Biochemist: The target is a bacterial mobilisation domain-containing protein from Prevotellaceae, possibly just one domain of it. Where does our helical minibinder sit?

Target: MKEDRRTNRINLHLNNREMELFKAKAKNYRQMSAMIREAVAQFDDIGTVKRIESLNNLADLITNFNHEISKQGGNLNQITKRANELIYQSELNETYYKEVFLPQILLLQKTMKEIKKQQADIFKKLLNI

Starting binder: MSPEELKERAKEAMRRWDRAYDEYERALADLDSSQETVDRSFRRLMEAYEEAFRAVIEARRAQ

In silico complex, binder last:
Amino acid sequence: MKEDRRTNRINLHLNNREMELFKAKAKNYRQMSAMIREAVAQFDDIGTVKRIESLNNLADLITNFNHEISKQGGNLNQITKRANELIYQSELNETYYKEVFLPQILLLQKTMKEIKKQQADIFKKLLNI
Amino acid sequence: MSPEELKERAKEAMRRWDRAYDEYERALADLDSSQETVDRSFRRLMEAYEEAFRAVIEARRAQ
């Protein structure tokens, strides 16, 4: 079968801004119609590339948050260990621990839990769940 | 793998991340925990997070 014949026509009315955009997009094509046909054929590809670029930007942001979470978790680990050592050696009384260390430990734990919840919500949105 | 299979993998990785977070939280709260126990549970948490992140991105790209 001869599937390559172009027997159908569409008409497009363009304002000046639209015409300049079409000309710019068609600069590497022999004919504007060839650009239009390829643009339509790649329509999902254009959206896919923009989605991939957005996912890559989000991945970079999450990677940066992961580095920050690692730093804060390391600080929390060190603070918790030192407090445990001082309590075990009877060098940190229970009142000082409860009034000074514990509130700060709980604040850091709360902050990490909030960050985890925010990231889980983002993951659910990316999965549409 | 199909998009649906990738989505289910991502959900399972997120559940493993939740469990790793709970384990880490318990290790922090236990005053008898060694530094090694806390560090190990934190490493497991970060590994589970990375796995969940990769699985979610892979599932999204397959849409």
């Amino acid at each position: 079968m001869k599937e390559d014949r172009r027997t159908n026509r569409i008409n497009l009315h363009l304002n000046n801004r639209e015409m300049e955009l079409f000309k710019a997009k068609a600069k590497n094509y022999r004919q504007m119609s060839a650009m239009i046909r390829e643009a339509v054929a790649q329509f999902d590809d254009i959206g896919t590339v923009k989605r991939i670029e957005s996912l890559n930007n989000l991945a970079d942001l999450i990677t940066n948050f992961n580095h920050e979470i690692s730093k804060q978790g390391g600080n929390l680990n060190q603070i918790t260990k030192r407090a445990n050592e001082l309590i075990y050696q009877s060098e940190l009384n229970e009142t000082y621990y409860k009034e000074v260390f514990l509130p700060q430990i709980l604040l850091l734990q709360k902050t990490m839990k909030e960050i985890k919840k925010q990231q889980a919500d983002i993951f659910k949105k990316l999965l549409n769940i | 793998m199909s998009p649906e299979e990738l989505k289910e993998r991502a959900k399972e990785a997120m559940r493993r991340w939740d469990r790793a977070y709970d384990e880490y939280e318990r290790a922090l709260a236990d005053l008898d925990s060694s530094q090694e126990t806390v560090d190990r549970s934190f490493r497991r948490l970060m590994e589970a997070y990375e796995e969940a992140f990769r699985a979610v991105i892979e599932a999204r790209r397959a849409q």

Structural biologist: Along the target's helices, from a hydrophobic patch around L55, F123 and L127 to more polar ground around N77 and K81. All structures and outcomes here are computed, with a model's assessment of the interface standing in for measurement.

Biochemist: Take W17→F/L31→E/M46→V. W17 lies against the target's K116, Q119, A120 and F123, loop residue L31 touches its N84, and M46 grazes its N66 and S70.

Structural biologist: This candidate is expected to be a weaker binder than the start. The pose shifts, and although E31 forms a salt bridge with the target's K81, F17 gives up Q119 and A120, and V46 makes no lasting contact. The smaller side chains may cover too little.

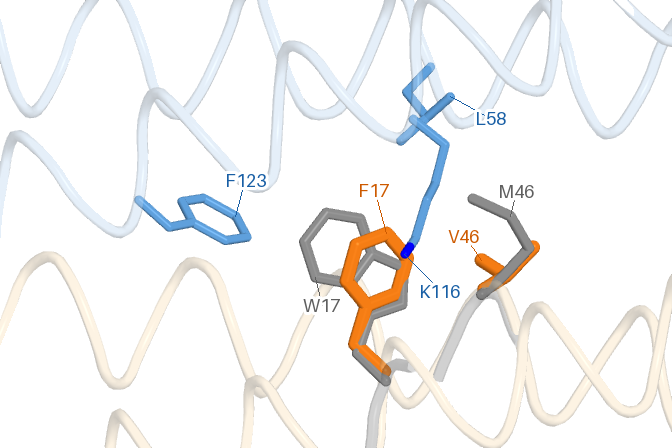
W17→F and M46→V near the target's L58, K116 and F123, with the old binder overlaid on the new pose (old side chains gray, new orange, target residues blue). Dashes in these pictures mark polar contacts in a single prediction; a bond that most other predictions lack is treated as absent in the text.

Biochemist: What about K7→A/D39→K/E50→R? K7 touches the target's L127 and hydrogen-bonds to its backbone, while D39 and E50 just brush its N77 and N66.

Structural biologist: It comes out behind in the prediction. None of the new residues holds a steady contact, and the binder moves. Alanine cannot supply lysine's hydrogen bond, though the charge reversals could also matter.

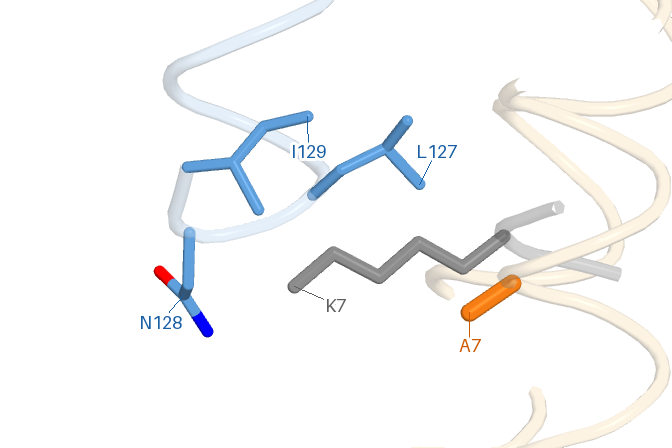
K7→A beside the target's L127, N128 and I129.

Biochemist: And W17→Y/F42→S/F53→I? Besides that tryptophan, this changes F42, on the target's S70 and G73, and F53, on its A59, I62 and F123.

Structural biologist: Those edits are expected to reduce affinity. Y17 and S42 hydrogen-bond to the target's Q119 and S70, but the edited positions lose A120, G73 and I62. The new bonds probably cannot repay the lost packing.

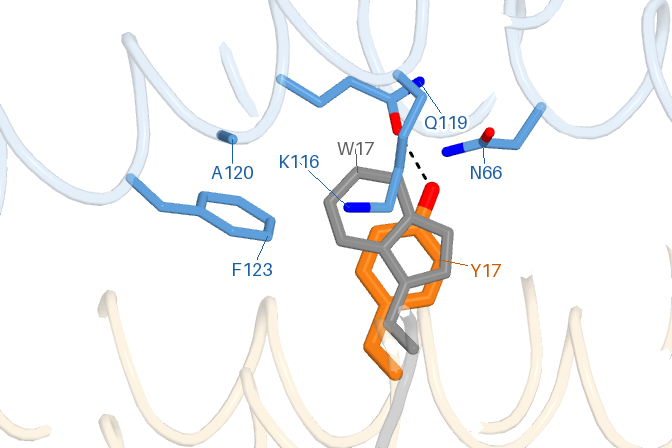
W17→Y with the target's N66, K116, Q119, A120 and F123.

Biochemist: Consider D18→L/Y49→N/R60→Y. D18 pairs with the target's K116. Y49 touches its I62, N66 and F123 and hydrogen-bonds to Q119. R60 lies on its L55 and L126, bonding to the latter's backbone.

Structural biologist: This is expected to be a stronger binder, and it becomes the running best. L18 rests against the target's K116, whose salt bridge passes to the binder's D22. N49 hydrogen-bonds to the target's N66 and Q119, and Y60 covers its L55 and L126. Each plausibly suits its neighbours, amide with amides and ring with leucines, but the credit cannot be separated.

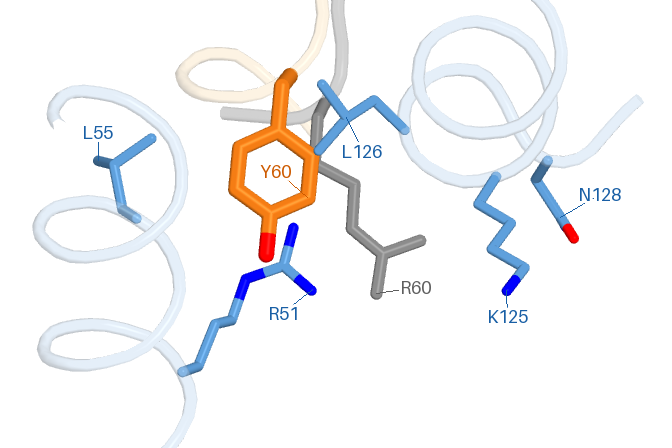
R60→Y among the target's R51, L55, K125, L126 and N128.

Biochemist: From there, L28→D/F53→V/Y60→F? L28 touches the target's L76, F53 now meets its I62, F65, N66, Q119 and F123, and Y60 covers those leucines.

Structural biologist: It falls far behind in the prediction. The pose changes, D28 and F60 lose steady contact, and V53 retains only the target's I62. A charge beside leucine and a much smaller residue in the hydrophobic patch are both plausible costs.

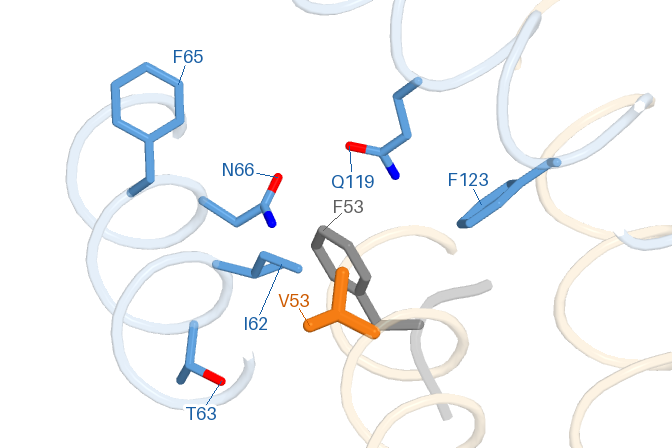
F53→V with the target's I62, T63, F65, N66, Q119 and F123.

Biochemist: How about A10→T/F53→L? A10 sits against the target's L127, and F53 has that same broad footprint.

Structural biologist: The pair is expected to reduce affinity sharply. T10 still touches L127, but L53 keeps just the target's I62 and F123, and the binder's W17 and A52 leave F123. I suspect leucine cannot replace the ring, although threonine may contribute.

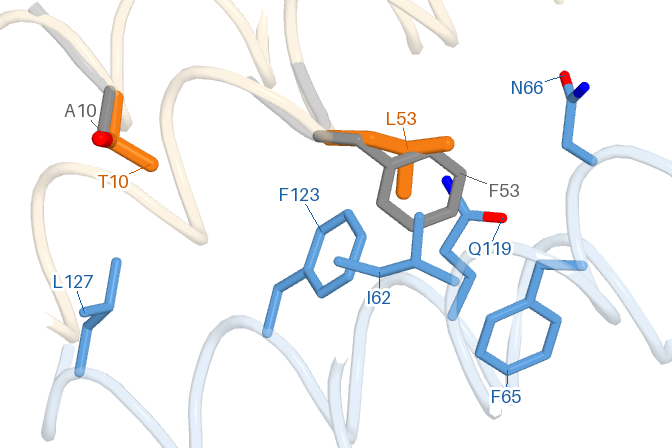
F53→L and A10→T with the target's I62, F65, N66, Q119, F123 and L127.

Biochemist: What of Y21→M/D22→Y/L28→S? Y21 touches the target's M112 and K116 and bonds to the M112 backbone. D22 pairs with its K116, and L28 meets its L76.

Structural biologist: It comes out about level in the prediction, so the running best stays. M21 keeps K116, Y22 makes no stable contact, and S28 still touches L76. The binder's Y24 picks up the target's L76 and M112, perhaps offsetting the losses.

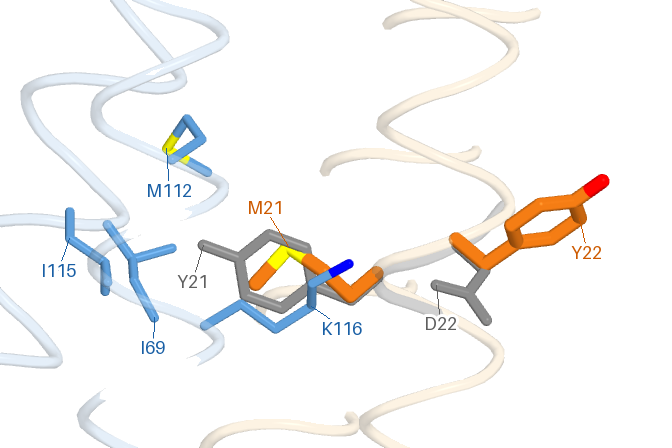
Y21→M and D22→Y near the target's I69, M112, I115 and K116.

Biochemist: And Y21→F/L31→G/R61→L? Y21 has those same contacts, L31 now has no steady partner, and R61 skims the target's L55.

Structural biologist: These are expected to enhance affinity, and all carry forward. F21 stays on the target's M112 and K116 without the hydrogen bond, G31 makes no steady contact, and L61 settles against L55, which the binder's Y60 releases. Nonpolar side chains may suit both spots, and glycine may ease the turn.

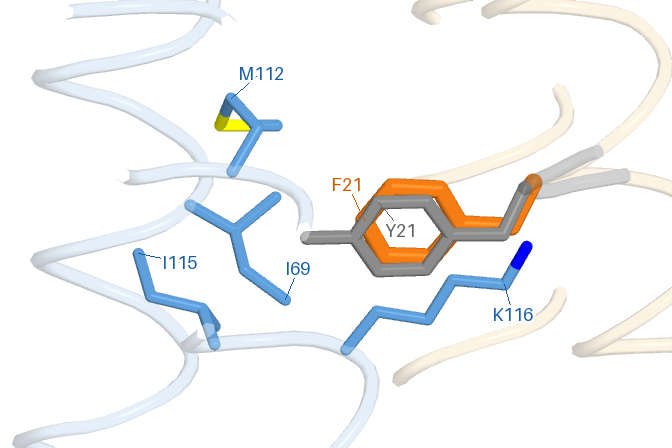
Y21→F beside the target's I69, M112, I115 and K116.

Biochemist: Take Y24→L/L61→Y/Q63→F. Y24 hydrogen-bonds to the target's N77 and G73 backbone, L61 rests on its L55, and terminal Q63 grazes its L126 and L127.

Structural biologist: That is expected to be a weaker binder. Y61 keeps L55 and adds a backbone hydrogen bond with the target's R51, but L24 only brushes its M112, and F63 finds no partner. Losing tyrosine's reach at 24 is a plausible cause.

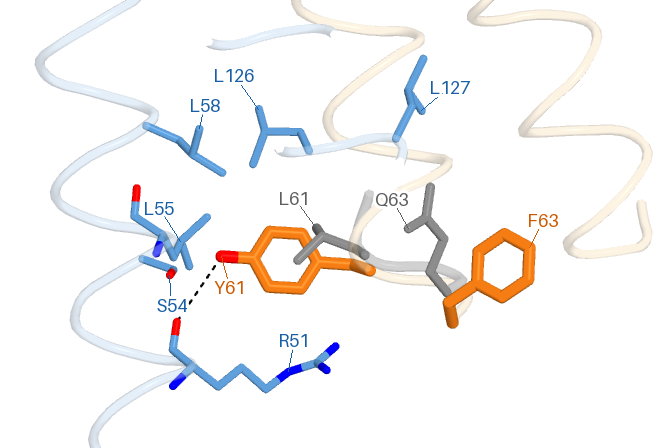
L61→Y and Q63→F with the target's R51, S54, L55, L58, L126 and L127.

Biochemist: What about L28→Q/Q35→N/V56→A? L28 touches the target's L76, Q35 its K81, and V56 its F123, L126 and L127.

Structural biologist: It lands far behind in the prediction. The model cannot place the binder reliably, so there are no contacts to explain why.

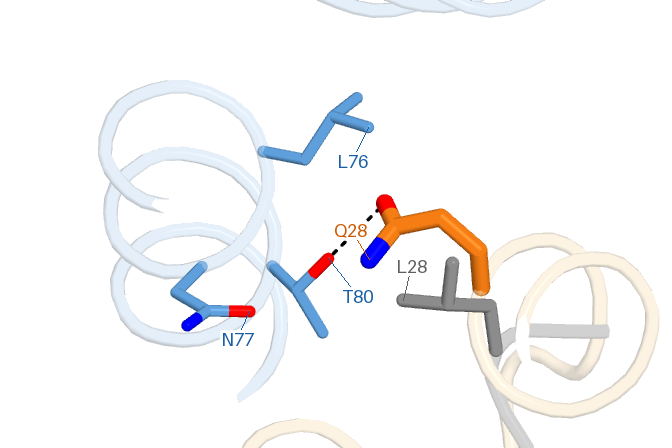
L28→Q near the target's L76, N77 and T80.

Biochemist: And V56→A/I57→A? V56 sits as before, and I57 lies on the target's L58 and I62.

Structural biologist: This comes out ahead in the prediction and becomes the running best. A56 keeps the target's L126 and L127, and A57 meets its L55. Farther along, the binder's F21 and Y24 reach I69, while Y24 gives up its hydrogen bonds. Small side chains may let the helices settle differently. It also suggests V56→A alone does not explain the previous candidate.

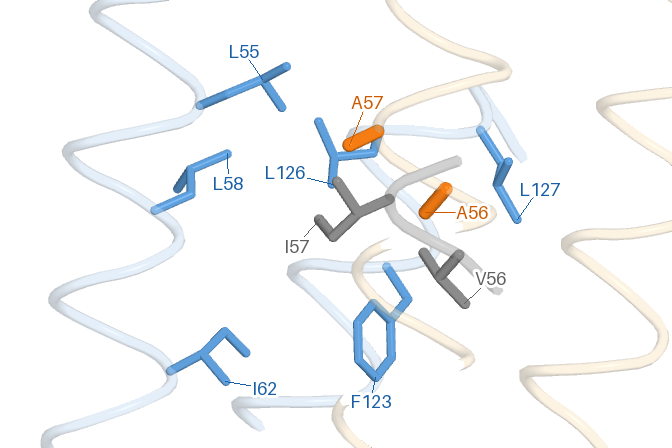
V56→A and I57→A against the target's L55, L58, I62, F123, L126 and L127.

Biochemist: How does K11→R/L28→K/Y60→D fare? K11 touches the target's I129, L28 now its G73, L76 and N77, and Y60 its R51, L55 and L126.

Structural biologist: It is expected to be a much weaker binder, and no trustworthy pose emerges. Charges at two positions facing target leucines could be responsible, but that is only inference.

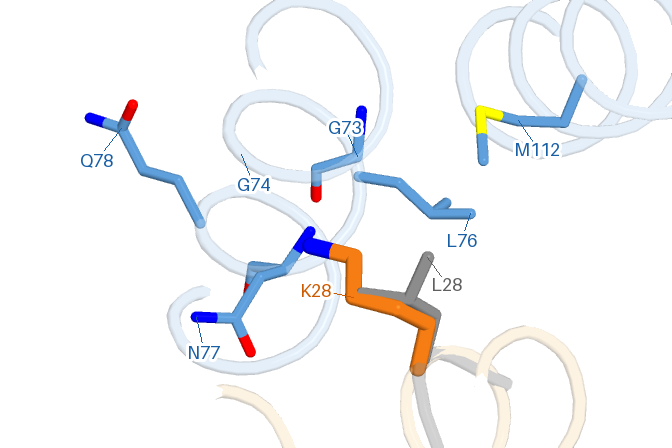
L28→K overlaid on the earlier design's pose, with the target's G73, G74, L76, N77, Q78 and M112.

Biochemist: And F21→W/Y60→R? F21 lies on the target's I69, M112 and K116, and Y60 on its R51, L55 and L126.

Structural biologist: The pair is expected to reduce affinity. W21 loses I69, as does the binder's Y24, and R60 merely grazes the target's K125, L126 and N128. Tryptophan may be too bulky here, and arginine seems to cover the leucines less well.

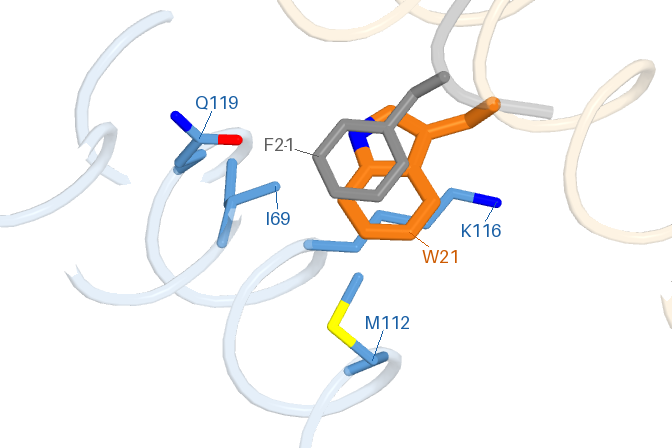
F21→W with the target's I69, M112, K116 and Q119.

Biochemist: Consider F21→Y/G31→L/L61→R, restoring the starting residues. F21 sits as before, G31's backbone now bonds to the target's N84, and L61 touches its L55 and makes a backbone bond with R51.

Structural biologist: It comes out far behind in the prediction. Y21 bonds to the target's M112 and K113 backbones but leaves I69. L31 scarcely reaches N84, and R61 keeps L55 without the R51 bond. The hydroxyl may draw the ring away from nonpolar packing, though these edits are judged only together.

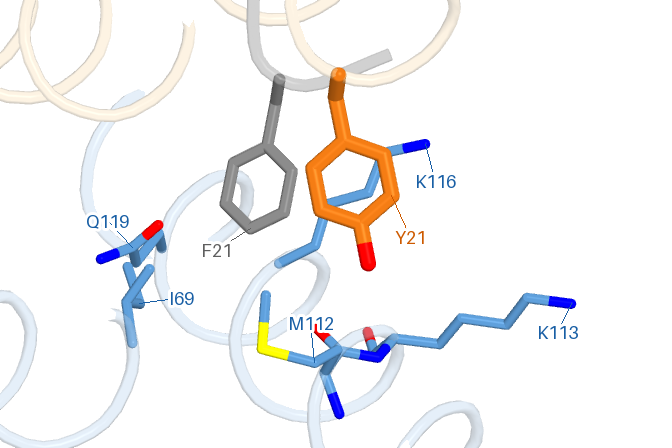
F21→Y with the target's I69, M112, K113, K116 and Q119.

Biochemist: What of L28→Y/Q35→W/Y60→E? L28 touches the target's G73, L76 and N77, Q35 hydrogen-bonds to its N77 and K81, and Y60 spans its R51, L55 and L126.

Structural biologist: These are expected to reduce affinity greatly. Y28 moves to the target's L76, T80 and Q109, W35 touches N77 and K81 without hydrogen bonds, and E60 keeps only L55. Bulk at one end and charge at the other may unseat the binder.

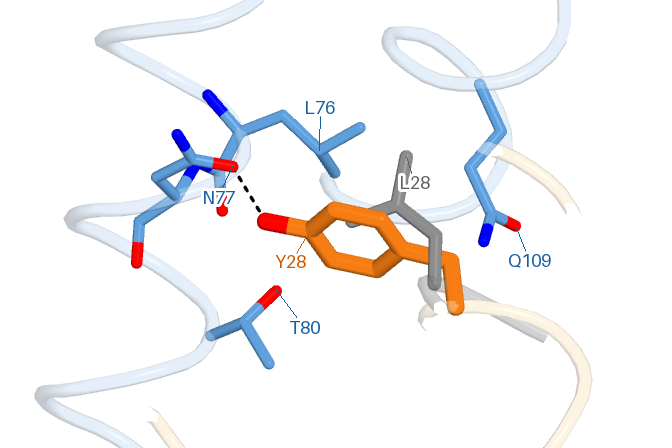
L28→Y near the target's L76, N77, T80 and Q109, with the old binder overlaid on the new pose.

Biochemist: And K7→M/G31→S/V38→W? K7 bonds to the target's L127 backbone, G31 to its N84, and V38 touches its N77.

Structural biologist: That is expected to be a weaker binder. S31 still bonds to N84 and W38 spreads over the target's G73, G74 and N77, but M7 touches L127 without the hydrogen bond. The binder's K11 and L18 also lose their partners. The added packing apparently does not compensate.

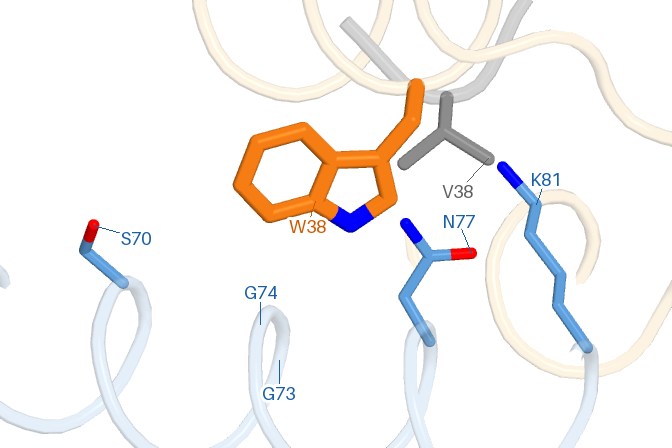
V38→W with the target's S70, G73, G74, N77 and K81.

Biochemist: Which design is best overall?

Structural biologist: The one carrying D18→L/Y21→F/L31→G/Y49→N/V56→A/I57→A/R60→Y/R61→L. It is expected to be a much stronger binder than the start, and its interface is modelled with confidence.

Final binder: MSPEELKERAKEAMRRWLRAFDEYERALADGDSSQETVDRSFRRLMEANEEAFRAAAEAYLAQ

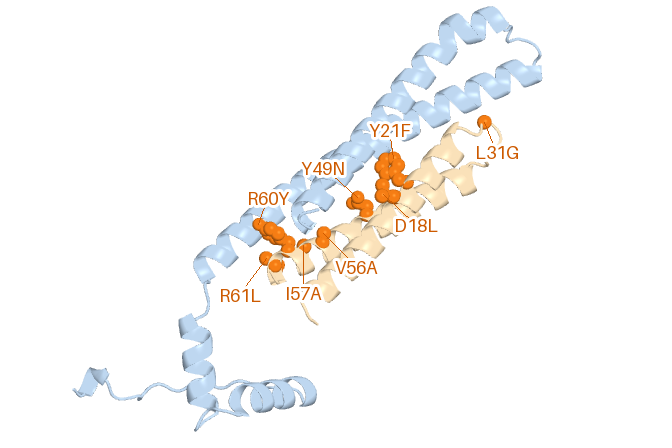
The whole final complex, target pale blue and binder pale orange, with side chains that differ from the start as orange spheres.

Biochemist: So what does this target want?

Structural biologist: The predictions favor broad nonpolar coverage of its L55, F123, L126 and L127, using the binder's F53 and Y60, small alanines at 56 and 57, and leucine at 61. Mid-interface, they favor the binder's W17, L18, F21 and Y24 over the target's I69, M112, K116 and F123, then L28 against its L76 and glycine in the turn at 31.

Polar side chains seem most useful where they have partners: the binder's K7 with the target's L127 backbone, Q35 with N77 and K81, and N49 with N66 and Q119.

The predictions discourage shrinking binder positions 17 or 53, putting charge at 28 or 60, and enlarging F21. Serine at 28 appears tolerable in one combination. Since edits come in groups, these preferences are firmer for combinations than for any single residue.